The target is an HMA domain-containing protein from Marinomonas.

Target sequence: MNLAFCHTVRLKFKQISSVDESLVMACLGQLEYVDRIHFESKKSIISFRYDASQLELDIVIDVLDALGIRLYRDSYWWRCKLAFVYYLERNIRSNARHVPHCCGKPPNGLRR

Starting nanobody, numbered sequentially along the chain: EVQLVESGGGLVQAGGSLRLSCVASGIILGNGLQAWYRQPPGNERDWVATIFATMTRAADSVKGRFTVSRDNAKNTLYLQMNSLEPEDTATYYCWDERARIWGQGTLVTVSS

Co-folded model of the target and the binder:
Amino acid sequence: MNLAFCHTVRLKFKQISSVDESLVMACLGQLEYVDRIHFESKKSIISFRYDASQLELDIVIDVLDALGIRLYRDSYWWRCKLAFVYYLERNIRSNARHVPHCCGKPPNGLRR
Amino acid sequence: EVQLVESGGGLVQAGGSLRLSCVASGIILGNGLQAWYRQPPGNERDWVATIFATMTRAADSVKGRFTVSRDNAKNTLYLQMNSLEPEDTATYYCWDERARIWGQGTLVTVSS
């Protein structure tokens, strides 16, 4: 896990207070590039750190959705926060691809 | 080729029972995370039940009536549906976390 490309997210979910935390920790724990998972059950918030160069947020969201934990989108504030998290992820991934300048392209004269 | 094929759907009267199957090919279900979802006519896809290793979780709307299980010898995921209600009418899909794929779905219609 490359800390230079990690970011910590704090997202609100629906109906988290009835969730078996041990099951969620086991499922998220099988994901590489995710750590520092924390539950704020009274606020229905899950926090975690992930390496945005190696993992997409959507993968974490899909695992939680398969456990019946749906992302909270009912308020404008939380939708804006989610959009900002995706914006940061996209920027981190873009920065990861700029080292070195040949990343993402074959060198000149290499086979196609 | 990785495929999930659902079967076992059909027409059943309220109070009846049905057992859905999801046969996997090209991937081993193992102790991984698999889930059942359903899409009622004209509505969005909803989570139904999930199995991970030997642990299971079901949506509150189906808890006590639906049971998810897996037979690794047959590489098959099952959904046992009891005490069916008209509100359970939907197309049922299985999902595998590692492959991140859906089956084609099997229609369940519960008549009153």
């Amino acid at each position: 896990m490359n800390l230079a490309f990690c970011h910590t997210v704090r997202l609100k979910f629906k109906q988290i207070s009835s969730v078996d935390e041990s099951l969620v920790m086991a499922c998220l724990g099988q994901l590489e590039y995710v750590d520092r998972i924390h539950f704020e059950s009274k606020k229905s918030i899950i926090s975690f750190r992930y390496d945005a160069s190696q993992l997409e947020l959507d993968i974490v969201i899909d695992v939680l959705d398969a456990l019946g934990i749906r992302l909270y989108r009912d308020s404008y504030w939380w939708r804006c926060k989610l959009a900002f998290v995706y914006y940061l992820e996209r920027n981190i991934r873009s920065n990861a691809r700029h080292v070195p300048h040949c990343c993402g392209k074959p060198p000149n004269g290499l086979r196609r | 080729e990785v495929q999930l094929v659902e079967s076992g759907g059909g027409l059943v009267q309220a109070g009846g029972s049905l057992r859905l199957s999801c046969v996997a090919s090209g991937i081993i279900l193992g102790n991984g995370l698999q889930a059942w979802y359903r899409q009622p006519p004209g509505n969005e896809r909803d989570w139904v039940a999930t199995i991970f290793a030997t642990m299971t979780r079901a949506a509150d709307s189906v808890k006590g009536r639906f049971t998810v299980s897996r037979d690794n010898a047959k590489n098959t995921l099952y959904l046992q549906m009891n005490s069916l209600e008209p509100e359970d009418t939907a197309t049922y899909y299985c999902w595998d976390e590692r492959a991140r794929i859906w089956g084609q779905g099997t229609l369940v219609t519960v008549s009153s």

All structures and binding effects here are computed predictions, not experimental measurements.

## Candidate 1: positions 52 and 97

Should mutating the binder's phenylalanine 52 to glutamine and glutamate 97 to leucine be avoided?

Prediction: Yes, modelled binding drops, and the starting design remains the incumbent, the best so far. In CDR2, Phe52 rests against the target's helical residues Leu23, Ala26, Cys27 and Gln30, whereas Gln52 keeps only Cys27 and Gln30. In CDR3, Leu97 retains glutamate's contact with target Val63 and adds Leu31. The lost aromatic packing may outweigh that gain, though neither mutation is tested alone.

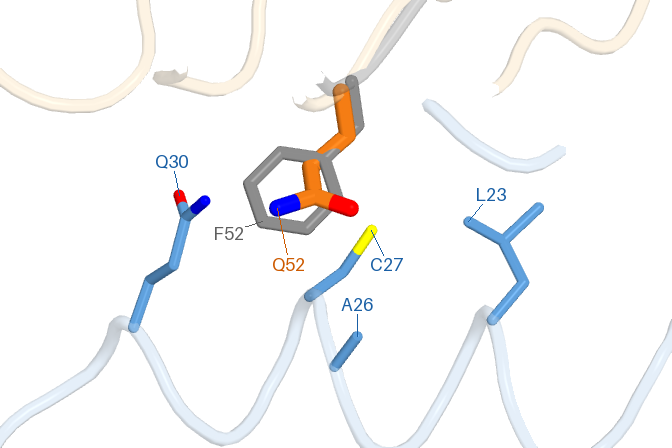
Phenylalanine 52 to glutamine, with the old side chain gray, the new one orange, and target Leu23, Ala26, Cys27 and Gln30 blue. In every panel, a dashed line is a polar contact in that particular model; the text follows the consensus of the predictions, so the two can differ.

## Candidate 2: positions 50 and 57

Is a binder with threonine 50 to valine and arginine 57 to leucine worse than the incumbent?

Prediction: Yes, its computed binding is far worse, and it cannot be placed reliably on the target. In the incumbent's CDR2, Thr50 touches target Ala66 and hydrogen-bonds to its backbone, while Arg57 bonds to the backbone of target Leu67 and lies against Val19 and Leu23. Neither new side chain can form hydrogen bonds, which may contribute.

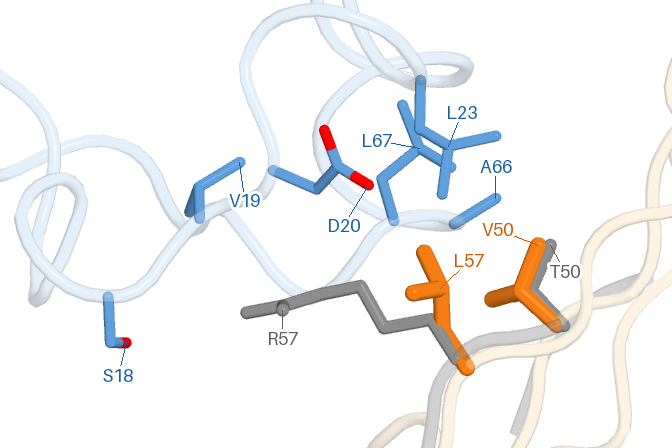
Arginine 57 to leucine and threonine 50 to valine, overlaid on the earlier pose near target Val19, Leu23, Ala66 and Leu67.

## Candidate 3: position 57

If we mutate arginine 57 to asparagine, should we expect the binder to improve?

Prediction: Yes, improvement is expected, and this becomes the incumbent. Asn57 gives up arginine's packing and hydrogen bond, only grazing target Ser18, Val19, Leu23 and Leu67. Meanwhile, binder Leu33 switches from target Cys27 to Val63. A short, neutral side chain may be easier to accommodate beside this largely nonpolar patch, but the contacts do not explain the gain.

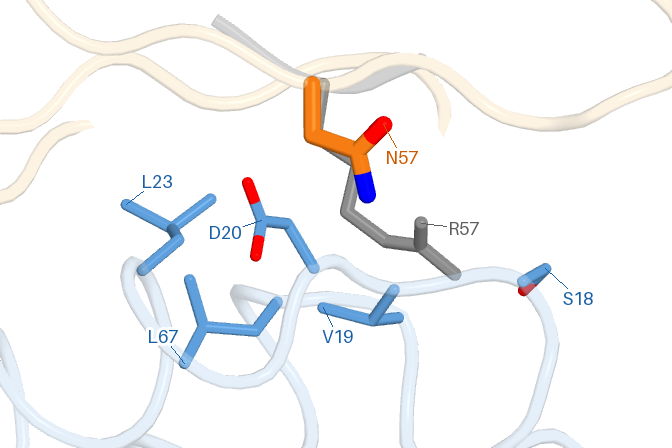
Arginine 57 to asparagine beside target Ser18, Val19, Asp20, Leu23 and Leu67.

## Candidate 4: positions 55 and 57

Are methionine 55 to serine and asparagine 57 to tryptophan likely to make the binder stickier?

Prediction: No, it is likely less sticky. Trp57 settles against target Leu23 and Leu67, which asparagine only brushes, but its CDR2 neighbor Ser55 loses methionine's hold on Leu23. Either that loss or the added bulk could be responsible.

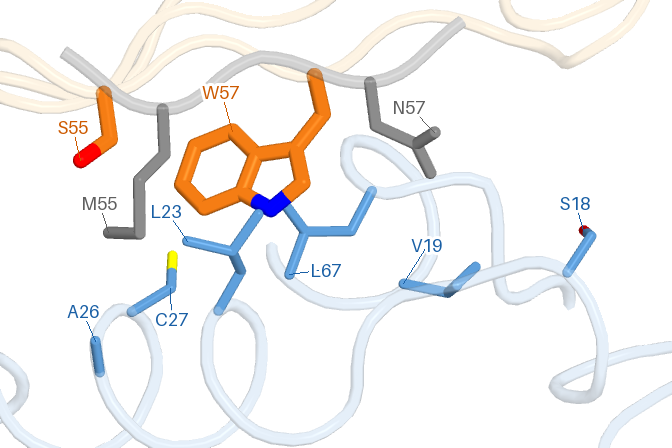
Asparagine 57 to tryptophan and methionine 55 to serine near target Val19, Leu23 and Leu67.

## Candidate 5: positions 33 and 57

Should we avoid changing the binder's leucine 33 to methionine and asparagine 57 to leucine?

Prediction: Yes, predicted binding falls sharply. In CDR1, Met33 extends leucine's contact with target Val63 to Cys27, Ala66 and Leu67, and Leu57 makes fuller contact than asparagine with target Leu23 and Leu67. However, the binder's framework Tyr37 loses a hydrogen bond to the backbone of target Asp65. The extra nonpolar contact may come at the expense of fit elsewhere.

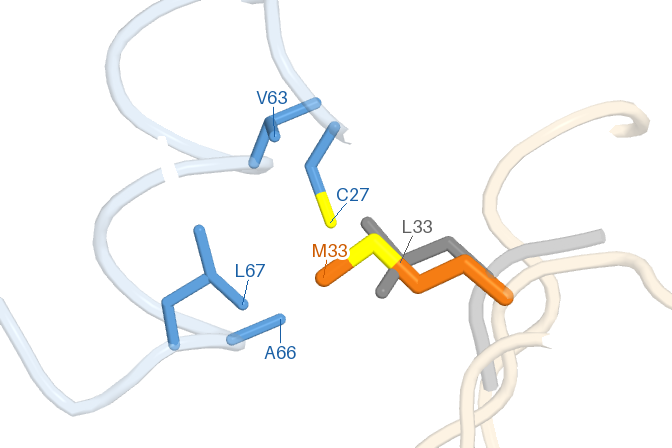
Leucine 33 to methionine among target Cys27, Val63, Ala66 and Leu67.

## Candidate 6: position 55

Does a binder with methionine 55 to tyrosine fare worse than the incumbent?

Prediction: Yes, it is expected to bind much worse. Met55 leans on target Leu23, and no dependable binding arrangement emerges with tyrosine. A rigid ring may fit less readily here than a flexible chain.

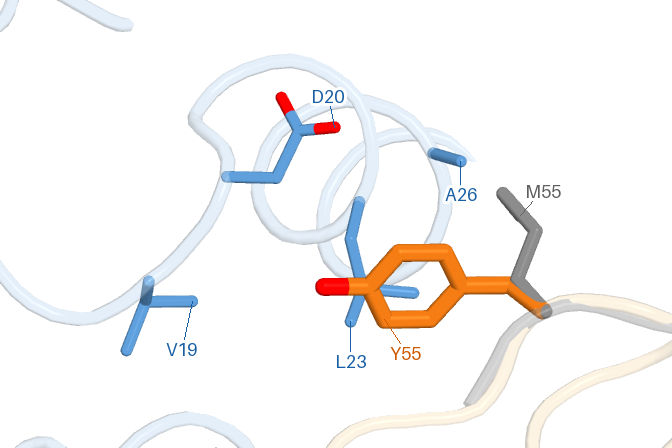
Methionine 55 to tyrosine, overlaid on the earlier pose near target Val19, Asp20, Leu23 and Ala26.

## Candidate 7: positions 33 and 100

If we introduce leucine 33 to phenylalanine and arginine 100 to tyrosine, should the binder improve?

Prediction: No, expect a steep decline, with the binder's placement uncertain. In the incumbent, Leu33 meets target Val63, while Arg100 in CDR3 lies against target Ile59 and forms a salt bridge with Asp62. Tyrosine removes the charge and phenylalanine adds bulk, and either could do harm.

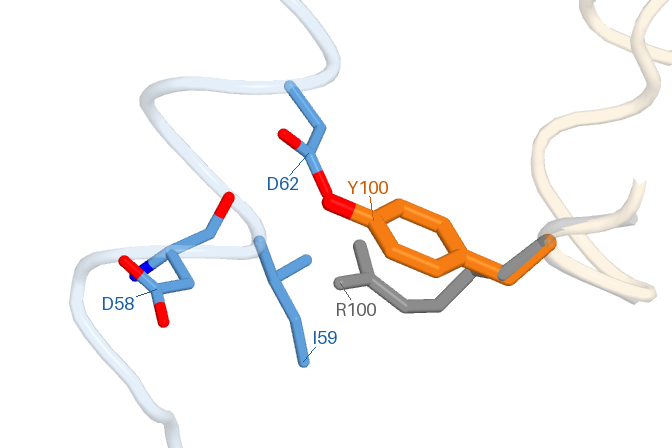
Arginine 100 to tyrosine, overlaid on the earlier pose beside target Asp58, Ile59 and Asp62.

## Candidate 8: position 100

Is arginine 100 to lysine likely to make the binder stickier toward the target?

Prediction: No, it is likely far less sticky, and the modelled complex is unreliable. Lysine keeps the positive charge, so charge alone appears insufficient. Arginine's longer reach and flat guanidinium group may be what let it pair with target Asp62 while resting on Ile59.

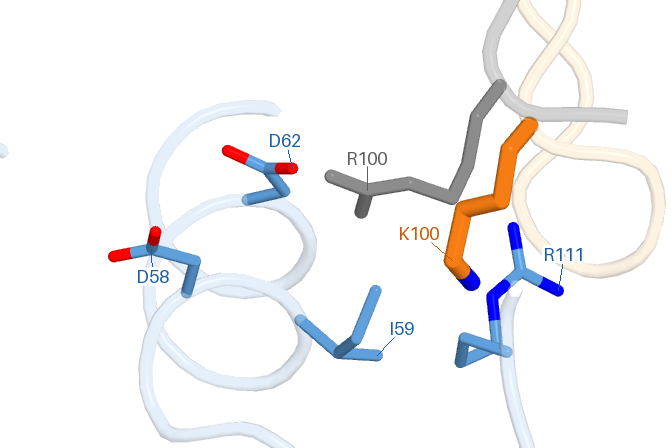
Arginine 100 to lysine with target Asp58, Ile59, Asp62 and Arg111.

## Candidate 9: position 52

Should mutating the binder's phenylalanine 52 to tryptophan be avoided?

Prediction: Yes, computed binding drops greatly. Trp52 still touches target Leu23 and Cys27 but loses phenylalanine's contacts with Ala26 and Gln30. The larger ring seems to sit less well along this helix, suggesting that shape matters as well as aromatic character.

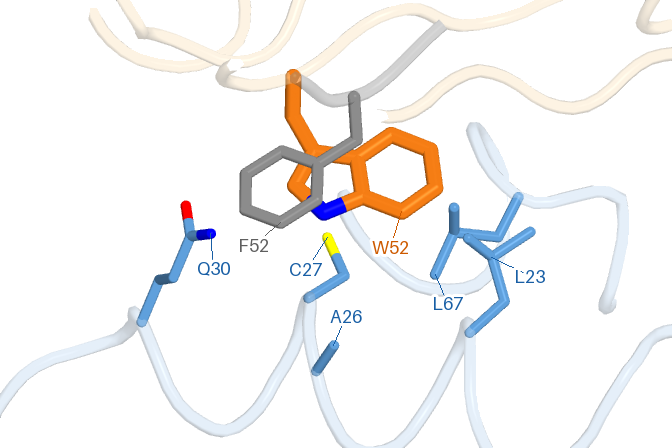
Phenylalanine 52 to tryptophan beside target Leu23, Ala26, Cys27, Gln30 and Leu67.

## Candidate 10: positions 33 and 52

Is a binder with leucine 33 to isoleucine and phenylalanine 52 to isoleucine worse than the incumbent?

Prediction: Yes, it is predicted to bind far worse, with no trustworthy pose. The incumbent's Leu33 touches target Val63, and its Phe52 spans the target helix from Leu23 to Gln30. Isoleucine branches close to the backbone and may fail to reproduce either fit.

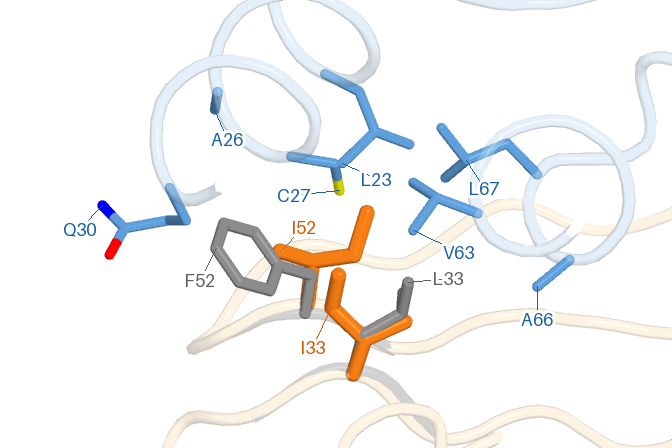
Phenylalanine 52 and leucine 33 each changed to isoleucine, overlaid on the earlier pose near target Leu23, Cys27, Gln30 and Val63.

## Candidate 11: positions 33 and 52

With leucine 33 to valine and phenylalanine 52 to asparagine, should we expect a better binder?

Prediction: No, expect a large decline. The new contacts cannot be assigned reliably, but both side chains shrink. Valine may fall short of target Val63, and polar asparagine offers little to replace the ring against target Leu23, Ala26 and Cys27.

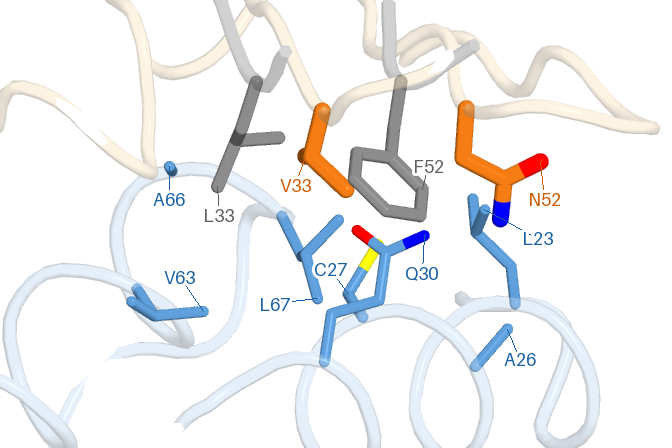
Phenylalanine 52 to asparagine and leucine 33 to valine near target Leu23, Ala26, Cys27 and Val63.

## Candidate 12: position 52

Is phenylalanine 52 to threonine likely to make the binder stickier?

Prediction: No, it is likely much less sticky, and its position on the target is unresolved. Threonine is probably too small to cover the helix face that phenylalanine occupies. Larger and smaller replacements have now each fared badly alone, which suggests a close fit for Phe52.

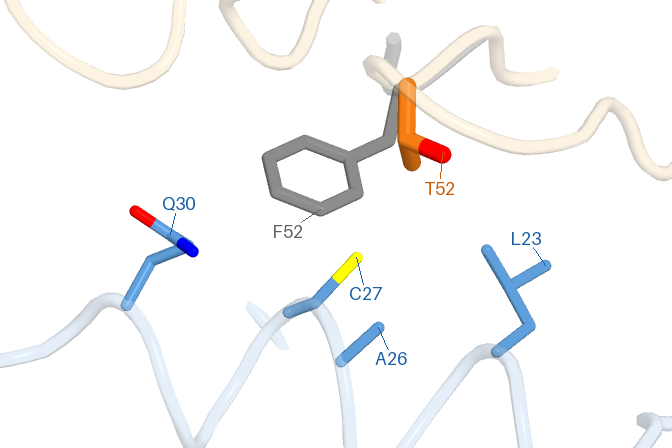
Phenylalanine 52 to threonine, overlaid on the earlier pose beside target Leu23, Ala26, Cys27 and Gln30.

## Candidate 13: position 35

Should we steer clear of alanine 35 to serine in the binder's CDR1?

Prediction: Yes, expected binding falls steeply, and no convincing complex emerges. Ala35 only brushes target Ala66, so its contacts do not explain such a large effect. One possibility is that serine's hydroxyl is buried without a hydrogen-bond partner.

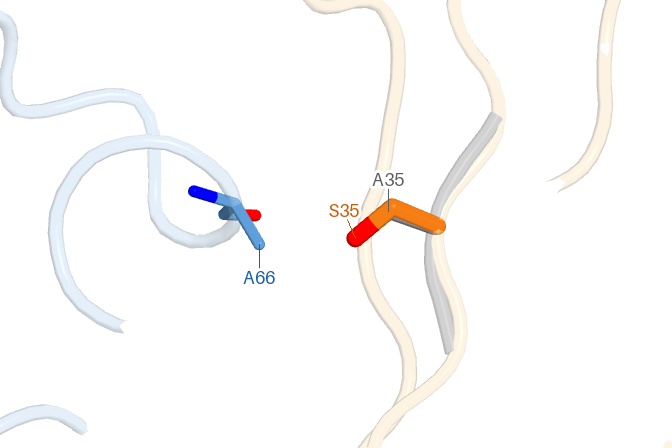
Alanine 35 to serine, overlaid on the earlier pose next to target Ala66.

## Candidate 14: positions 52 and 97

Is a binder carrying phenylalanine 52 to leucine and glutamate 97 to asparagine worse than the incumbent?

Prediction: Yes, modelled binding is far worse, and the pose is doubtful. Leucine stays nonpolar but lacks the flat ring that lies along the target helix, while asparagine is shorter than the glutamate that reaches target Val63. The result fits the sensitivity of position 52, although Asn97 may contribute.

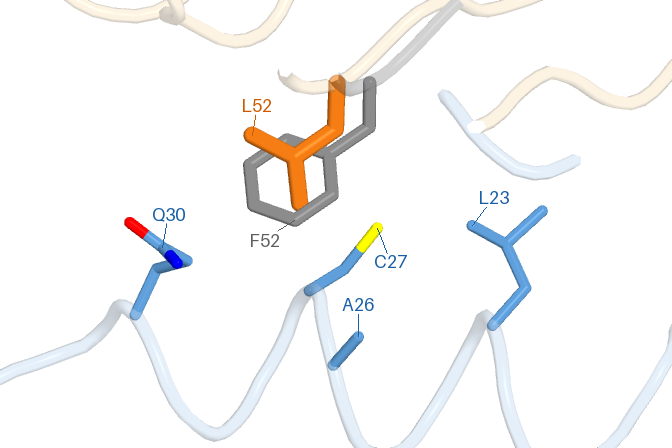
Phenylalanine 52 to leucine with target Leu23, Ala26, Cys27 and Gln30.

## Candidate 15: positions 52 and 100

If we combine phenylalanine 52 to tryptophan with arginine 100 to serine, should the binder improve?

Prediction: No, expect a severe decline, with no reliable placement. Trp52 is already unfavorable alone, and serine has neither arginine's charge for target Asp62 nor its length for Ile59. Shrinking this side chain does not rescue the larger ring.

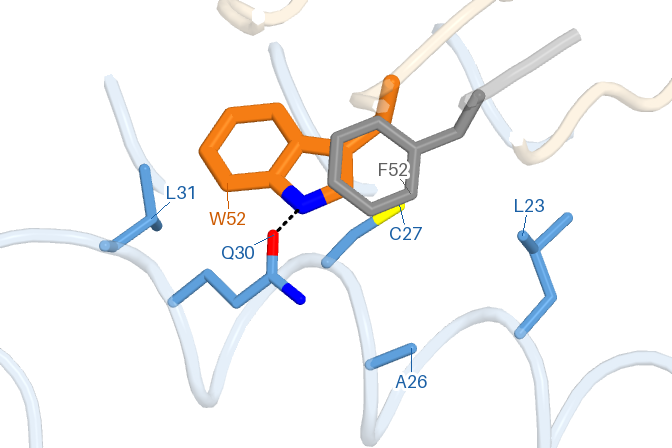
Phenylalanine 52 to tryptophan near target Leu23, Ala26, Cys27, Gln30 and Leu31.

## Candidate 16: positions 33 and 100

Are leucine 33 to phenylalanine and arginine 100 to serine likely to give a stickier binder?

Prediction: No, it is likely far less sticky, and its contacts are uncertain. As in candidate 7, a ring replaces the leucine beside target Val63, and the charge that pairs with target Asp62 disappears. Since both candidates share these features, neither separates their effects.

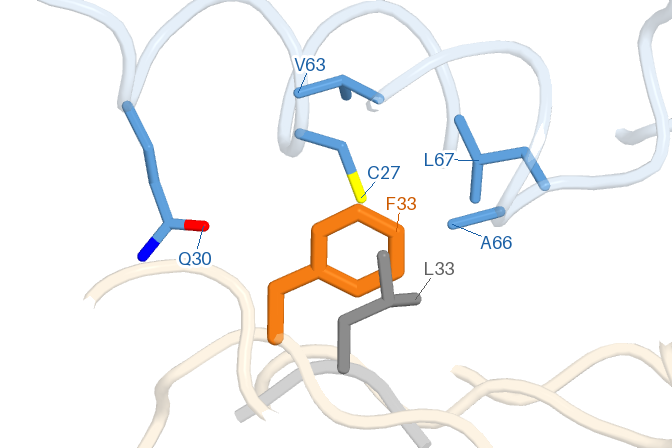
Leucine 33 to phenylalanine among target Cys27, Gln30, Val63, Ala66 and Leu67.

## Candidate 17: positions 28 and 58

Should mutating the binder's isoleucine 28 to threonine and alanine 58 to tyrosine be avoided?

Prediction: No, the pair boosts predicted binding and joins Asn57 in the new incumbent. Neither position 28 in CDR1 nor 58 in CDR2 makes steady target contact, before or after. Elsewhere, binder Leu33 gains packing against target Cys27, binder Ala35 settles onto target Ala66, and binder Asn57 hydrogen-bonds to the backbone of target Leu67. The benefit is probably indirect, perhaps through loop shape, and cannot be credited to either mutation alone.

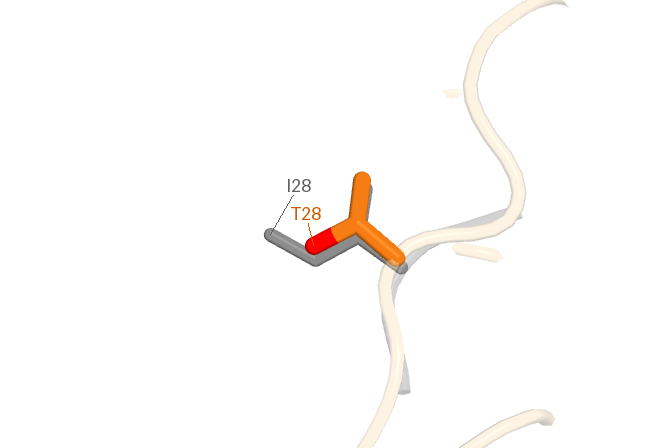
Isoleucine 28 to threonine, with no target residue close enough to be drawn.

## Candidate 18: positions 97 and 100

Is a binder with glutamate 97 to aspartate and arginine 100 to tyrosine worse than the incumbent?

Prediction: Yes, computed binding is worse, and the pose shifts. The shorter Asp97 loses contact with target Val63, while Tyr100 trades arginine's interactions with target Ile59 and Asp62 for contact with Pro107. Binder Ala35 also stops packing against target Ala66, and a backbone hydrogen bond between binder Arg45 and target Arg70 is lost. The original CDR3 contacts may therefore help orient the whole binder.

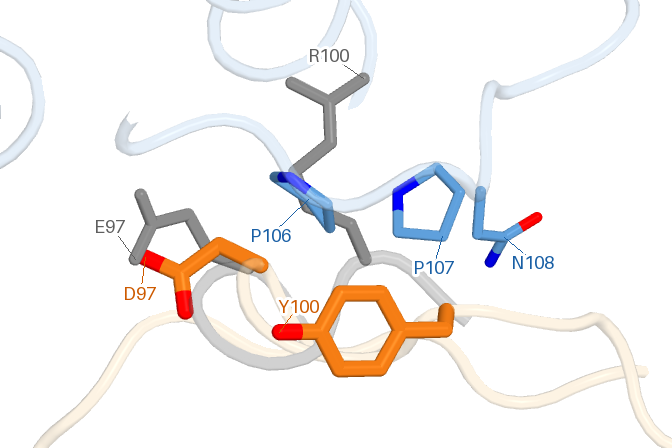
Arginine 100 to tyrosine and glutamate 97 to aspartate, with the old binder overlaid on the new pose near target Pro106, Pro107 and Asn108.

## Candidate 19: positions 53 and 97

If we introduce alanine 53 to glutamate and glutamate 97 to glutamine, should we expect the binder to improve?

Prediction: Yes, improvement is expected, and both mutations are kept. Gln97 preserves the contact with target Val63 and adds a hydrogen bond to Gln30, while position 53 in CDR2 has no steady target contact in either form. Binder Asn57 gains packing against target Leu23, and binder Arg100 gains a salt bridge with target Glu56. In exchange, binder Ala35 and Thr50 stop packing against target Ala66, as does binder Phe52 against target Leu23. Glutamine keeps glutamate's length and can donate a hydrogen bond, a plausible advantage, though Glu53 may also contribute.

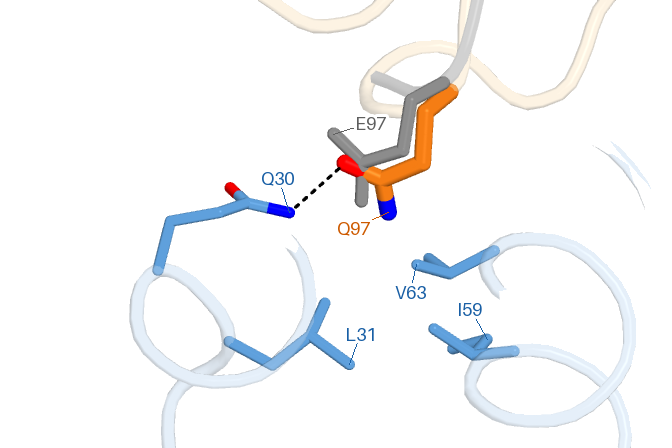
Glutamate 97 to glutamine beside target Gln30, Leu31, Ile59 and Val63.

## The resulting design

Candidate 19 is the best overall and is predicted to bind far better than the start. It carries isoleucine 28 to threonine, alanine 53 to glutamate, arginine 57 to asparagine, alanine 58 to tyrosine and glutamate 97 to glutamine, and its interface is modelled with confidence.

Final sequence: EVQLVESGGGLVQAGGSLRLSCVASGITLGNGLQAWYRQPPGNERDWVATIFETMTNYADSVKGRFTVSRDNAKNTLYLQMNSLEPEDTATYYCWDQRARIWGQGTLVTVSS

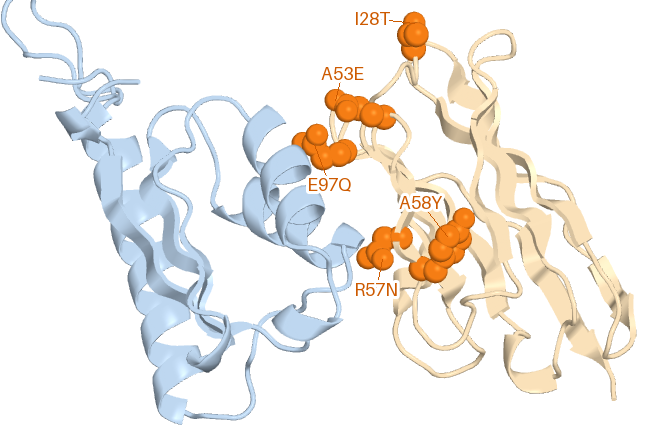
The final complex, with the target pale blue, the binder pale orange and side chains that differ from the start as orange spheres.

## What this target wants

The predictions favor closely fitted nonpolar packing on the target's helices, supported by hydrogen bonds to its backbone. Binder Tyr37, Trp47 and Thr50 bond to the backbone of target Ala66, and binder Trp95 rests on target Asp62 and Ala66, although none of these is mutated alone. The clearest preferences in the binder are for phenylalanine at 52 against target Ala26, Cys27 and Gln30, flexible methionine at 55 against target Leu23, small alanine at 35, and arginine at 100 beside target Ile59 and an acidic partner, Asp62 or Glu56.

Neutral amides also do well in the models. Asparagine beats arginine at binder position 57, and glutamine at 97, introduced together with Glu53, reaches target Gln30 and Val63. Leucine is the safest choice at binder position 33, though its replacements all come with other mutations. Positions outside the contact surface deserve attention too, as the binder's Thr28 and Tyr58 pair suggests.

The predictions argue against resizing binder Phe52, replacing Arg100 even with lysine, or placing serine at 35 or tyrosine at 55. They also give no support to adding nonpolar contact for its own sake, since every candidate with leucine or tryptophan at 57, or leucine at 97, falls behind its incumbent.